How does a small helical protein cover a surface where greasy side chains lie right beside charged ones? That is the problem at this site on large ribosomal subunit protein bL9 from Hydrogenobaculum sp. The target's strands and loops offer Ile4, Leu6 and Phe15, with the acidic Glu7 close by, while a helix mixes leucines and isoleucines with lysines. A binder has to bury the nonpolar groups and still leave each charge with water or a partner.

Wait for the chemistry of each variant before judging it, since size, shape and charge can all change at once.

The target sequence: MKVILLEELEGRGSFGDIITVKDGFANNYLIPRKLALPATEGNIKHIQSILSQKARKLEKIRTQAQELAKKLDGAEITIKKPVGQNGKLFGAITTSDIAKALNEKGFNVDKKQIIISSPIKNLGLYTIKVRLHNDIYASIKVNVEEQK

The starting design, a 68-residue minibinder with three helices: SNNMTPEEKYIMLAFAAYLLLYKFRQRGMGEKEIRKEFKRGLRKNKKKLGMDEVSDEAILEFYRVMIE

A model of the two together, with the target as the first chain:
Amino acid sequence: MKVILLEELEGRGSFGDIITVKDGFANNYLIPRKLALPATEGNIKHIQSILSQKARKLEKIRTQAQELAKKLDGAEITIKKPVGQNGKLFGAITTSDIAKALNEKGFNVDKKQIIISSPIKNLGLYTIKVRLHNDIYASIKVNVEEQK
Amino acid sequence: SNNMTPEEKYIMLAFAAYLLLYKFRQRGMGEKEIRKEFKRGLRKNKKKLGMDEVSDEAILEFYRVMIE
């Protein structure tokens, strides 16, 4: 019978492979121990249906990320912070500061998506990246100004 | 060998994600342990598929979509 492997089976196949094995081996060892599941036509069709539905959701998320990247790329935000006697910020600009400023402009961005490659401790204009999906980024400009 | 589209790669990863959740649930694992082991297993499978660009955040997104 055909089975889908849930584990590496040395000499027979890897996780996710569909292999043919003796019925007794499948029914009395592999399936009861959750090392494989039956690769029946019904199971294959059921899995394919679920994957098609989930694949559409994942592609929609990817498409939405691409559209957001297009809108964000080259955008400028302004963050106003108090400065000390030496003209430096009291603390570096955080990912939370940037996320808050982006959300105030109507961009739905989580702080975990924001990549600050070097600490921002001074006034000025900085370029930072926002990760919108695995391979999809936007570059934004952060203008750090003195809060009066 | 290098003829898979990005969409086809995501479908193969979703298949791996389905099988991981299936086996962990069938083994009676708790939800917190499933999340931890799912991340580990999906990282392994993305490496086998040559999808090194898939981040931990993307793996969690697969998890959220798959448990729905």

Nothing here is measured in a lab: the structures are computed, and each effect is judged from the predicted interface. Every variant is built on the current lead, which at first is the starting design, and compared with it.

## Variant 1

We begin in the binder's first helix with Phe15Leu + Lys23His. The binder's Phe15 rests against the target's Gly16, Ile47 and Leu51. Lys23 lies along target Leu6, hydrogen-bonds to its backbone and forms a salt bridge with Glu7.

The pair is predicted to impair binding. The variant cannot be placed reliably, so its contacts are unknown. Leucine offers less surface than phenylalanine, and histidine is shorter than lysine and mostly neutral, so either could be responsible.

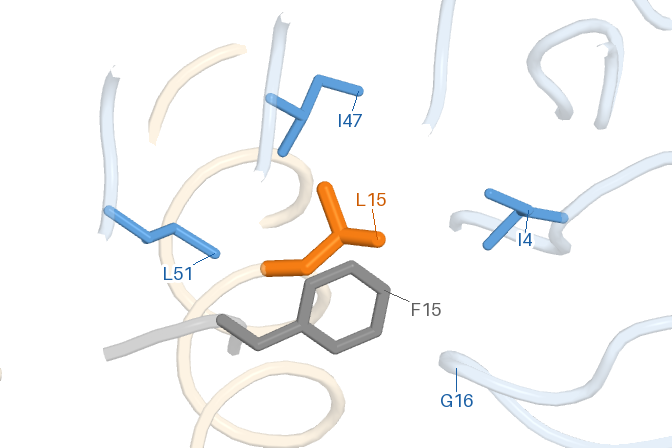
Phe15Leu is shown with the old side chain in gray, the new one in orange, and target Ile4, Gly16, Ile47 and Leu51 in blue. Only one of the repeated predictions is pictured each time, with dashes for its possible hydrogen bonds; some don't hold up in repeat predictions, and the text doesn't count them.

## Variant 2

Next comes Leu19Ser + Val54Gln. Leu19, in the first helix, nestles against the target's Ile4, Leu6 and Phe15, while Val54, in a binder loop, only grazes target Asn134.

Together, these mutations are predicted to impair binding, and no dependable pose emerges. A small polar serine would plausibly leave the hydrophobic patch uncovered, though we cannot separate its effect from the glutamine's.

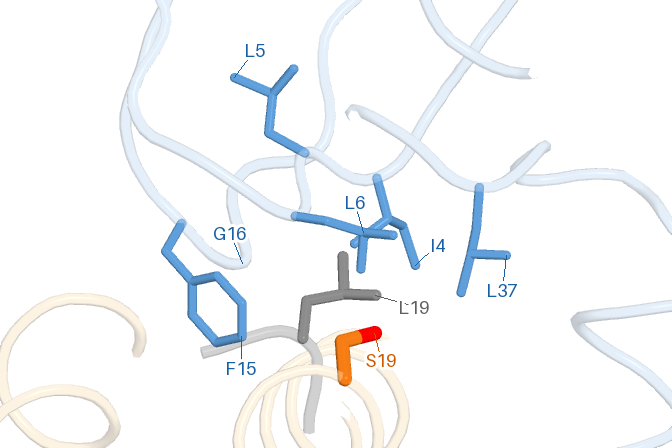
Leu19Ser appears with target Ile4, Leu6, Phe15 and Leu37.

## Variant 3

Tyr10Glu + Arg27Leu changes both ends of the first helix. Tyr10 hydrogen-bonds to target Arg62. Arg27 lies against target Glu7, pairs with its charge and hydrogen-bonds to the backbone of target Lys34.

This combination is predicted to impair binding, with the complex left uncertain. Leucine can make neither of arginine's polar interactions, and any attraction between the new glutamate and Arg62 apparently falls short of compensating.

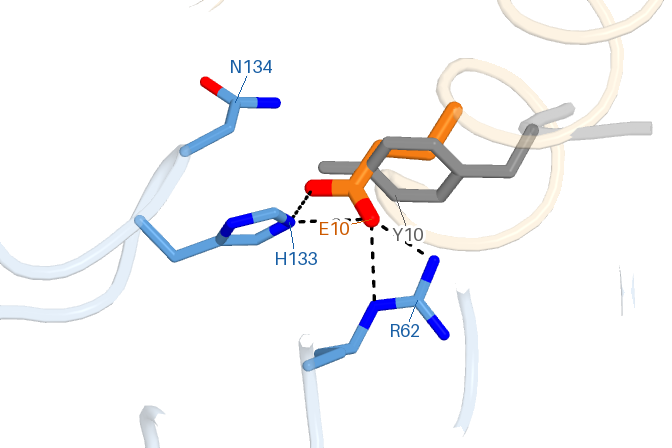
Tyr10Glu is drawn near target Arg62, His133 and Asn134.

## Variant 4

With Tyr18Met + Phe62Ser, we exchange two aromatic residues. Tyr18, in the first helix, contacts target Ile47 and Ile50, and Phe62, in the third, contacts target Leu58.

The exchange is predicted to impair binding. There is no trustworthy structure to inspect, but less nonpolar cover along the target's helix is a reasonable guess.

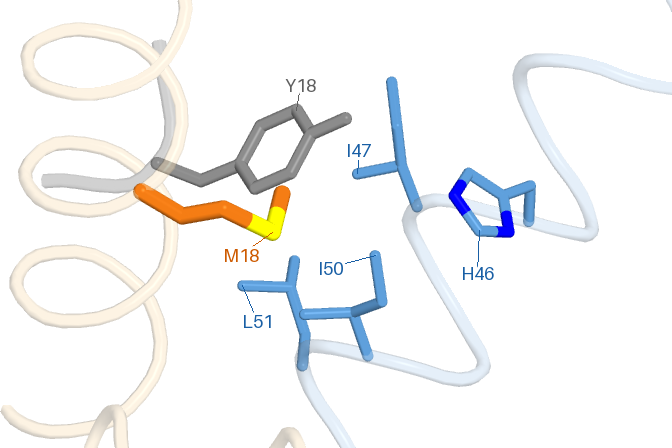
Tyr18Met is overlaid on the earlier design's pose beside target His46, Ile47, Ile50 and Leu51.

## Variant 5

Now consider Arg27Glu + Met66Tyr. Arg27 is a salt-bridge partner of target Glu7, and Met66, in the third helix, leans on target Lys54.

These changes are predicted to impair binding, and the new contacts remain unresolved. Glutamate at position 27 would face another negative charge, so repulsion is a likely contributor. The rigid tyrosine ring may carry a cost of its own.

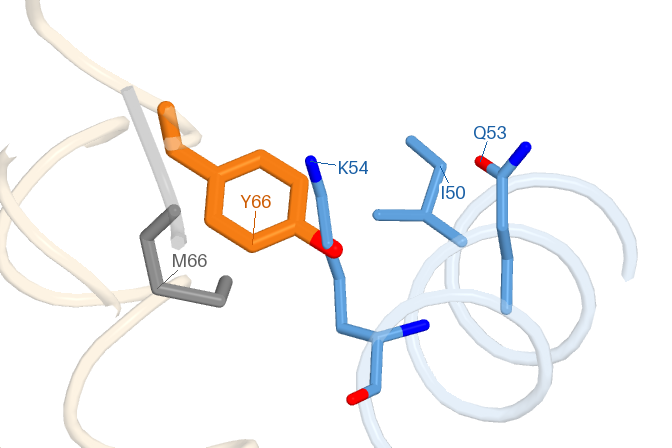
Met66Tyr is superimposed on the earlier design's pose with target Ile50, Gln53 and Lys54.

## Variant 6

Leu19Met is a single mutation, at the binder position facing target Ile4, Leu6 and Phe15.

Even this conservative swap is predicted to impair binding. No firm placement results, but hydrophobicity alone seems insufficient here. The branched leucine may fit the patch better than a flexible, unbranched chain.

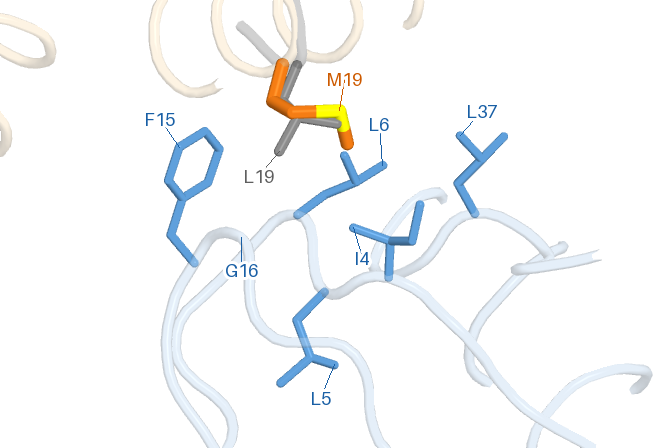
Leu19Met is shown among target Ile4, Leu6, Phe15 and Leu37.

## Variant 7

Leu19Phe presents an aromatic ring to the same three target residues.

The ring, too, is predicted to impair binding, again without a reliable pose. Since both methionine and phenylalanine are nonpolar, we can infer that the patch is selective about shape.

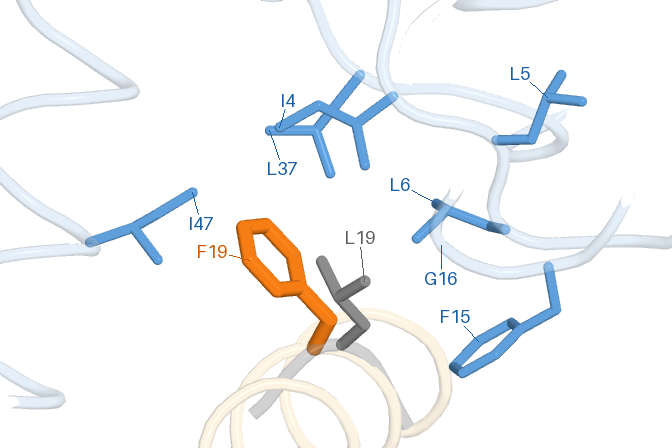
Leu19Phe is laid onto the earlier design's pose near target Ile4, Leu6, Phe15 and Ile47.

## Variant 8

Phe62Ile + Val65Leu takes us to the third helix. Phe62 touches target Leu58. Val65 sits against target Lys54, Lys57 and Leu58, and its backbone hydrogen-bonds to Lys54.

The pair is predicted to improve binding, and both mutations enter the current lead. Ile62 has no consistent target contact, while Leu65 keeps the hydrogen bond and touches both lysines. Elsewhere, binder Glu57 gains a salt bridge with target Arg131, and binder Arg27 loses its packing against Glu7 but keeps the charge pairing. The local contacts do not explain the gain; perhaps the helix settles differently, allowing the new bridge.

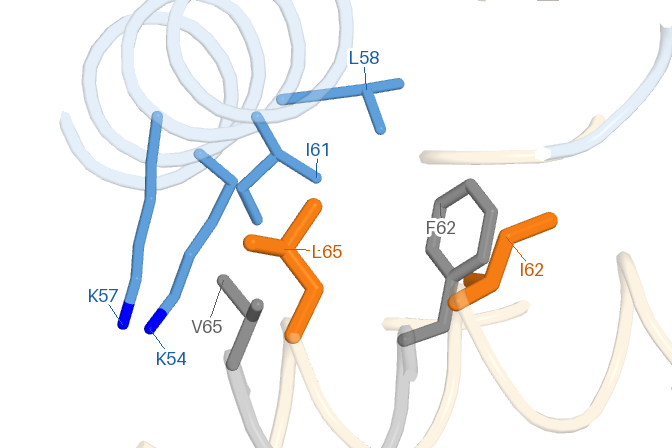
Val65Leu and Phe62Ile appear with target Lys54, Lys57, Leu58 and Ile61.

## Variant 9

Leu20Trp + Glu57Trp introduces two tryptophans. Leu20, in the first helix, contacts the target's Phe15, and Glu57 makes that salt bridge with target Arg131.

This variant is predicted to impair binding severely, and its position on the target is uncertain. Tryptophan cannot replace the charge at 57, and either bulky ring might crowd the interface.

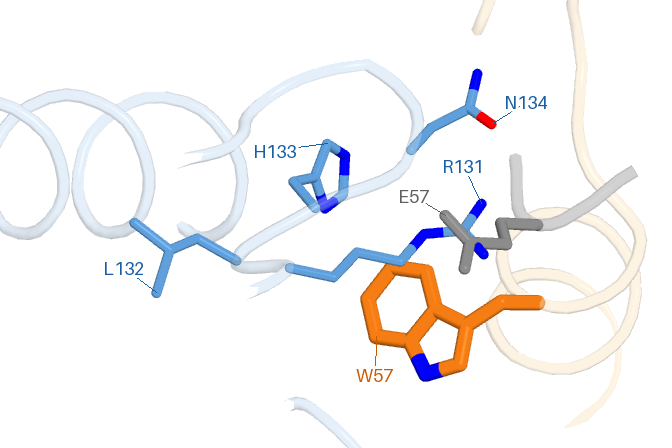
Glu57Trp is drawn beside target Arg131, Leu132, His133 and Asn134.

## Variant 10

What about Lys23Trp + Leu65Gln? Lys23 engages target Leu6 and Glu7, while Leu65 lies against target Lys54 and Lys57.

The combination is predicted to impair binding greatly. Without a credible pose, we can only reason from chemistry: tryptophan gives up the salt bridge, and glutamine puts a polar amide where leucine probably meets the lysines' hydrocarbon stems.

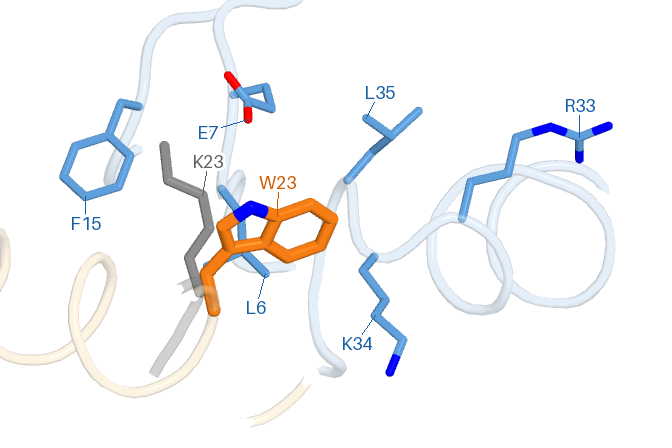
Lys23Trp is overlaid on the earlier design's pose with target Leu6, Glu7, Phe15 and Lys34.

## Variant 11

Arg27Asn changes just one residue, whose contact in the current lead is the salt bridge with target Glu7.

On its own, it is predicted to impair binding. Its contacts cannot be assigned, but asparagine is short and neutral. Like the earlier leucine and glutamate, it lacks the positive charge that Glu7 appears to favor.

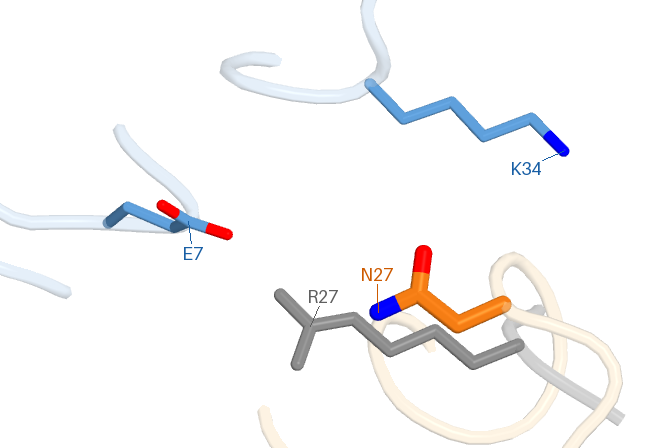
Arg27Asn is shown with target Glu7 and Lys34.

## Variant 12

Leu65Phe puts a ring on the third helix, where leucine meets target Lys54 and Lys57.

This one mutation is predicted to impair binding sharply, leaving no well-defined complex. Valine and leucine are both accommodated here, so the aromatic side chain is probably too large or too rigid.

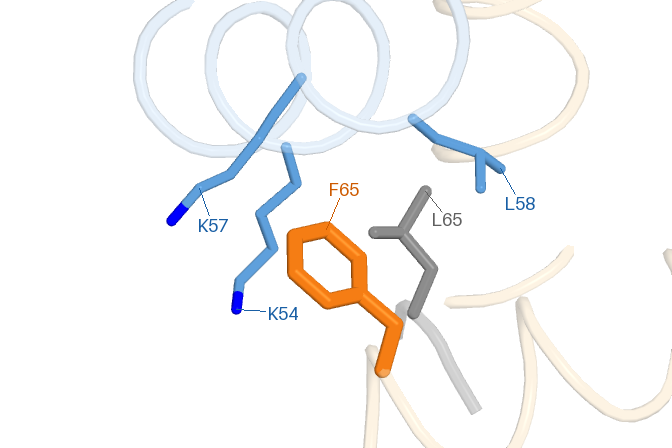
Leu65Phe appears beside target Lys54, Lys57 and Leu58.

## Variant 13

In Leu19Phe + Glu61Thr, we revisit the leucine facing target Ile4, Leu6 and Phe15. Glu61, in the third helix, touches target His133 and hydrogen-bonds to it in the current lead.

The two together are predicted to impair binding strongly, and no pose can be trusted. Leu19Phe is already unfavorable alone in the starting design, so it is a likely contributor. The threonine's share cannot be read from this pair.

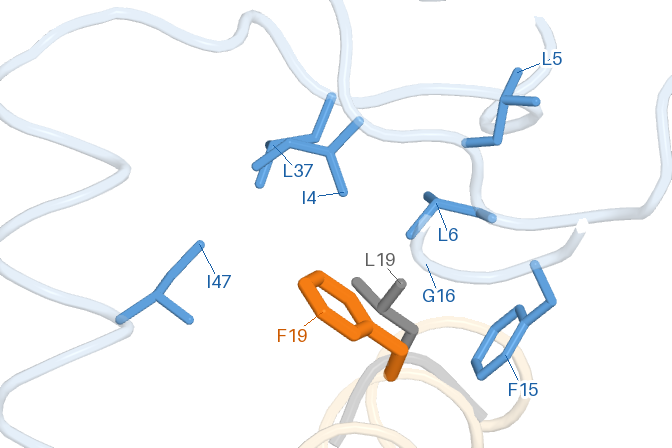
Leu19Phe is drawn among target Ile4, Leu6, Phe15 and Ile47.

## Variant 14

Leu19Lys + Leu65Phe alters two binder leucines, one on the target's Ile4, Leu6 and Phe15 patch and the other against its Lys54 and Lys57.

Replacing both is predicted to impair binding by a wide margin. The geometry is unresolved. Burying a lysine among nonpolar groups should be costly, but Leu65Phe alone causes a large drop, so we learn little about the lysine itself.

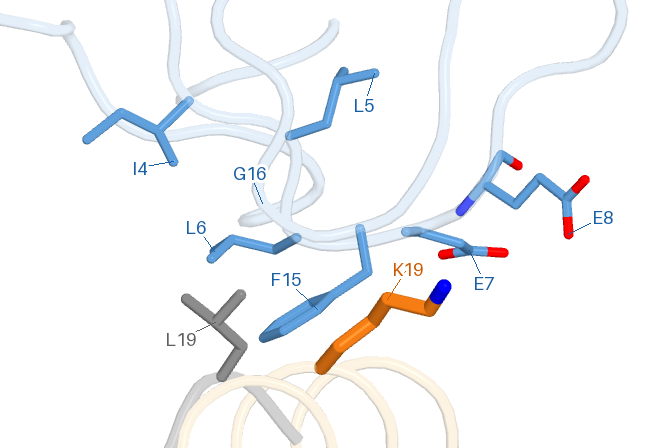
Leu19Lys is shown near target Ile4, Leu6, Glu7 and Phe15.

## Variant 15

Lys23Leu isolates the binder lysine that contacts target Leu6, its backbone and the charge of Glu7.

Leucine here is predicted to impair binding, with no secure placement. It could in principle keep a nonpolar contact, but its side chain offers neither a hydrogen bond nor a charge. That suggests the lysine's amino group matters.

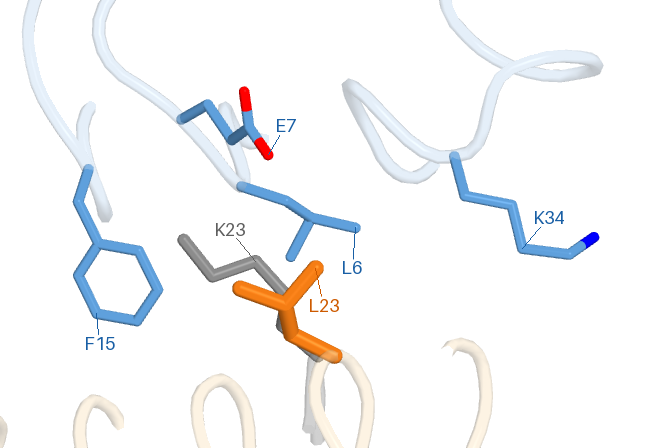
Lys23Leu appears with target Leu6, Glu7, Phe15 and Lys34.

## Variant 16

Next is Pro6Tyr + Asn45Leu. Pro6, early in the first helix, has no lasting contact with the target. Asn45, in the second helix, touches the target's Phe15.

These mutations are predicted to impair binding heavily. No reliable pose is available, and the old contacts hardly explain so large an effect. Either mutation might disturb the binder's own fold.

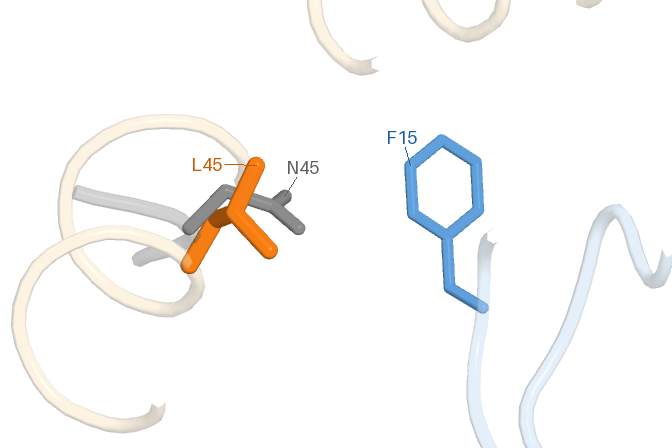
Asn45Leu is superimposed on the earlier design's pose beside target Phe15.

## Variant 17

Ala14Leu enlarges a residue in the first helix that only brushes target Leu51.

It is predicted to improve binding greatly, and it joins the current lead. Leu14 reaches target Ala55, and binder Tyr10 gains a contact with target Leu58. The likely reason is that leucine fills space that alanine leaves open against a nonpolar stretch of the target's helix. With only one mutation, the credit is clear.

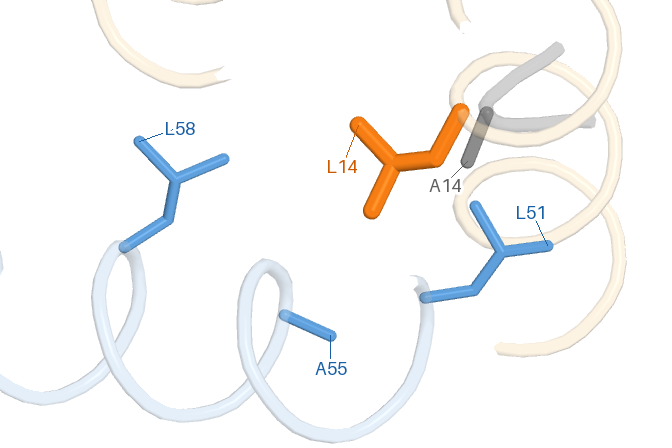
Ala14Leu is drawn with target Leu51, Ala55 and Leu58.

## Variant 18

Glu61Thr + Leu65Val shortens two side chains in the third helix. Glu61 now contacts target Leu58 and hydrogen-bonds to His133 and Asn134. Leu65 touches target Lys54, Lys57 and Leu58, with its backbone hydrogen bond to Lys54.

The pair is predicted to improve binding, and both are carried forward. Val65, the starting residue, keeps all of leucine's contacts, while Thr61 only skims Leu58 and His133. Binder Ile62 now meets Leu58 as Tyr10 leaves it, and binder Arg27 loses a hydrogen bond to the target's Lys34 backbone. Smaller side chains may let the helix seat better despite the lost hydrogen bonds, though neither mutation can be credited alone.

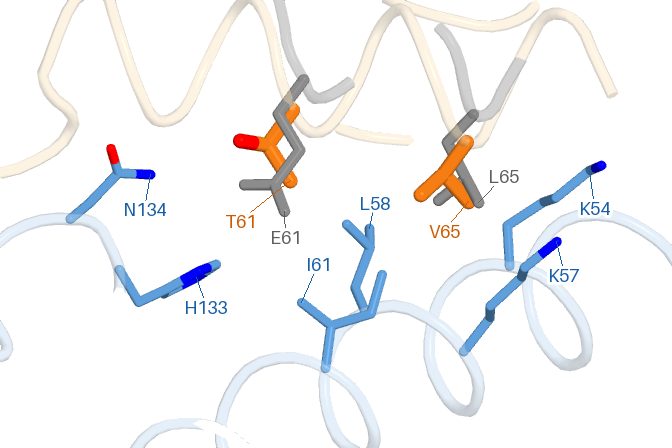
Leu65Val and Glu61Thr are shown with target Lys54, Lys57, Leu58, His133 and Asn134.

## Variant 19

Ala16Leu + Thr61Glu lengthens two binder residues that make only glancing contact: Ala16, in the first helix, with the target's Phe15, and Thr61 with its Leu58 and His133.

This pair is predicted to leave binding about the same, so the current lead stays. Leu16 now presses against target Phe15, and Glu61 contacts Leu58 and His133, hydrogen-bonding to the histidine. Added contact need not bring a benefit: the cost of shedding water may offset it, or the two mutations may cancel.

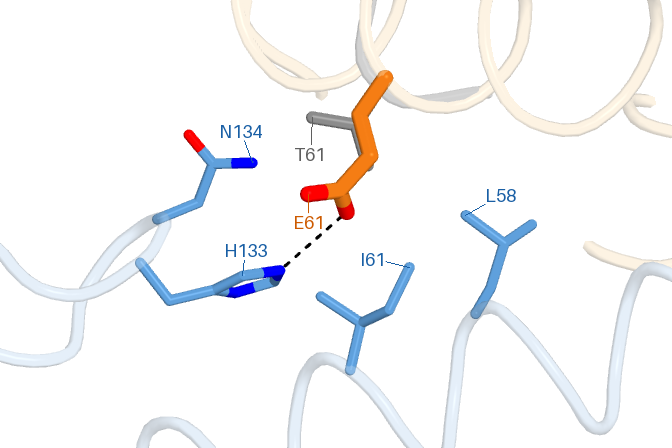
Thr61Glu appears beside target Leu58, Ile61, His133 and Asn134.

## What this target wants

The best design overall is variant 18, which differs from the start by Ala14Leu + Glu61Thr + Phe62Ile. Together these are predicted to improve binding greatly, and the interface is modelled with confidence.

Its sequence: SNNMTPEEKYIMLLFAAYLLLYKFRQRGMGEKEIRKEFKRGLRKNKKKLGMDEVSDEAILTIYRVMIE

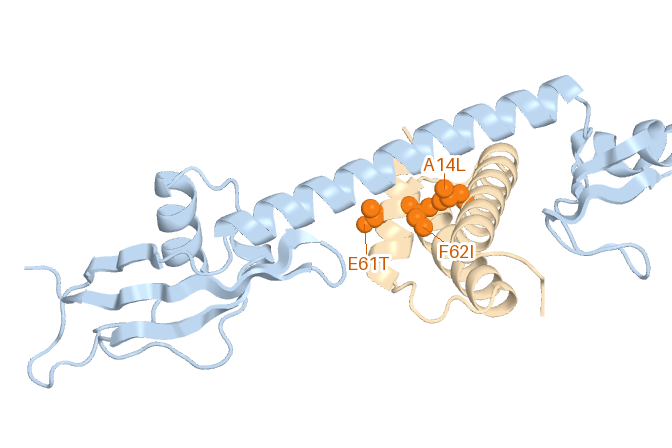
The whole final complex is shown with the target in pale blue, the binder in pale orange and the side chains that differ from the start as orange spheres.

The predictions favor a closely fitted nonpolar face on the binder's first helix. Leu14, against target Ala55 and Leu58, gives the clearest single gain. Leu19 suits the target's Ile4, Leu6 and Phe15 better than methionine or phenylalanine does. The binder's Phe15 and Tyr18 cover the region around target Ile47, although neither is tested alone. Beside that face, the predictions favor long, positive side chains at binder positions 23 and 27, both paired with target Glu7.

On the third helix, they favor compact residues around target Leu58, with Thr61, Ile62 and Val65 supported as a combination. On either side, binder Glu57 and Glu68 form modelled salt bridges with target Arg131 and Lys57.

What the predictions disfavor is phenylalanine at binder position 19 or 65 and the loss of either positive charge facing Glu7. Paired mutations also hint that polar residues are unwelcome at the nonpolar contacts. The preferred binder fills open hydrophobic space with side chains of matching size and meets the surrounding charges with their opposites.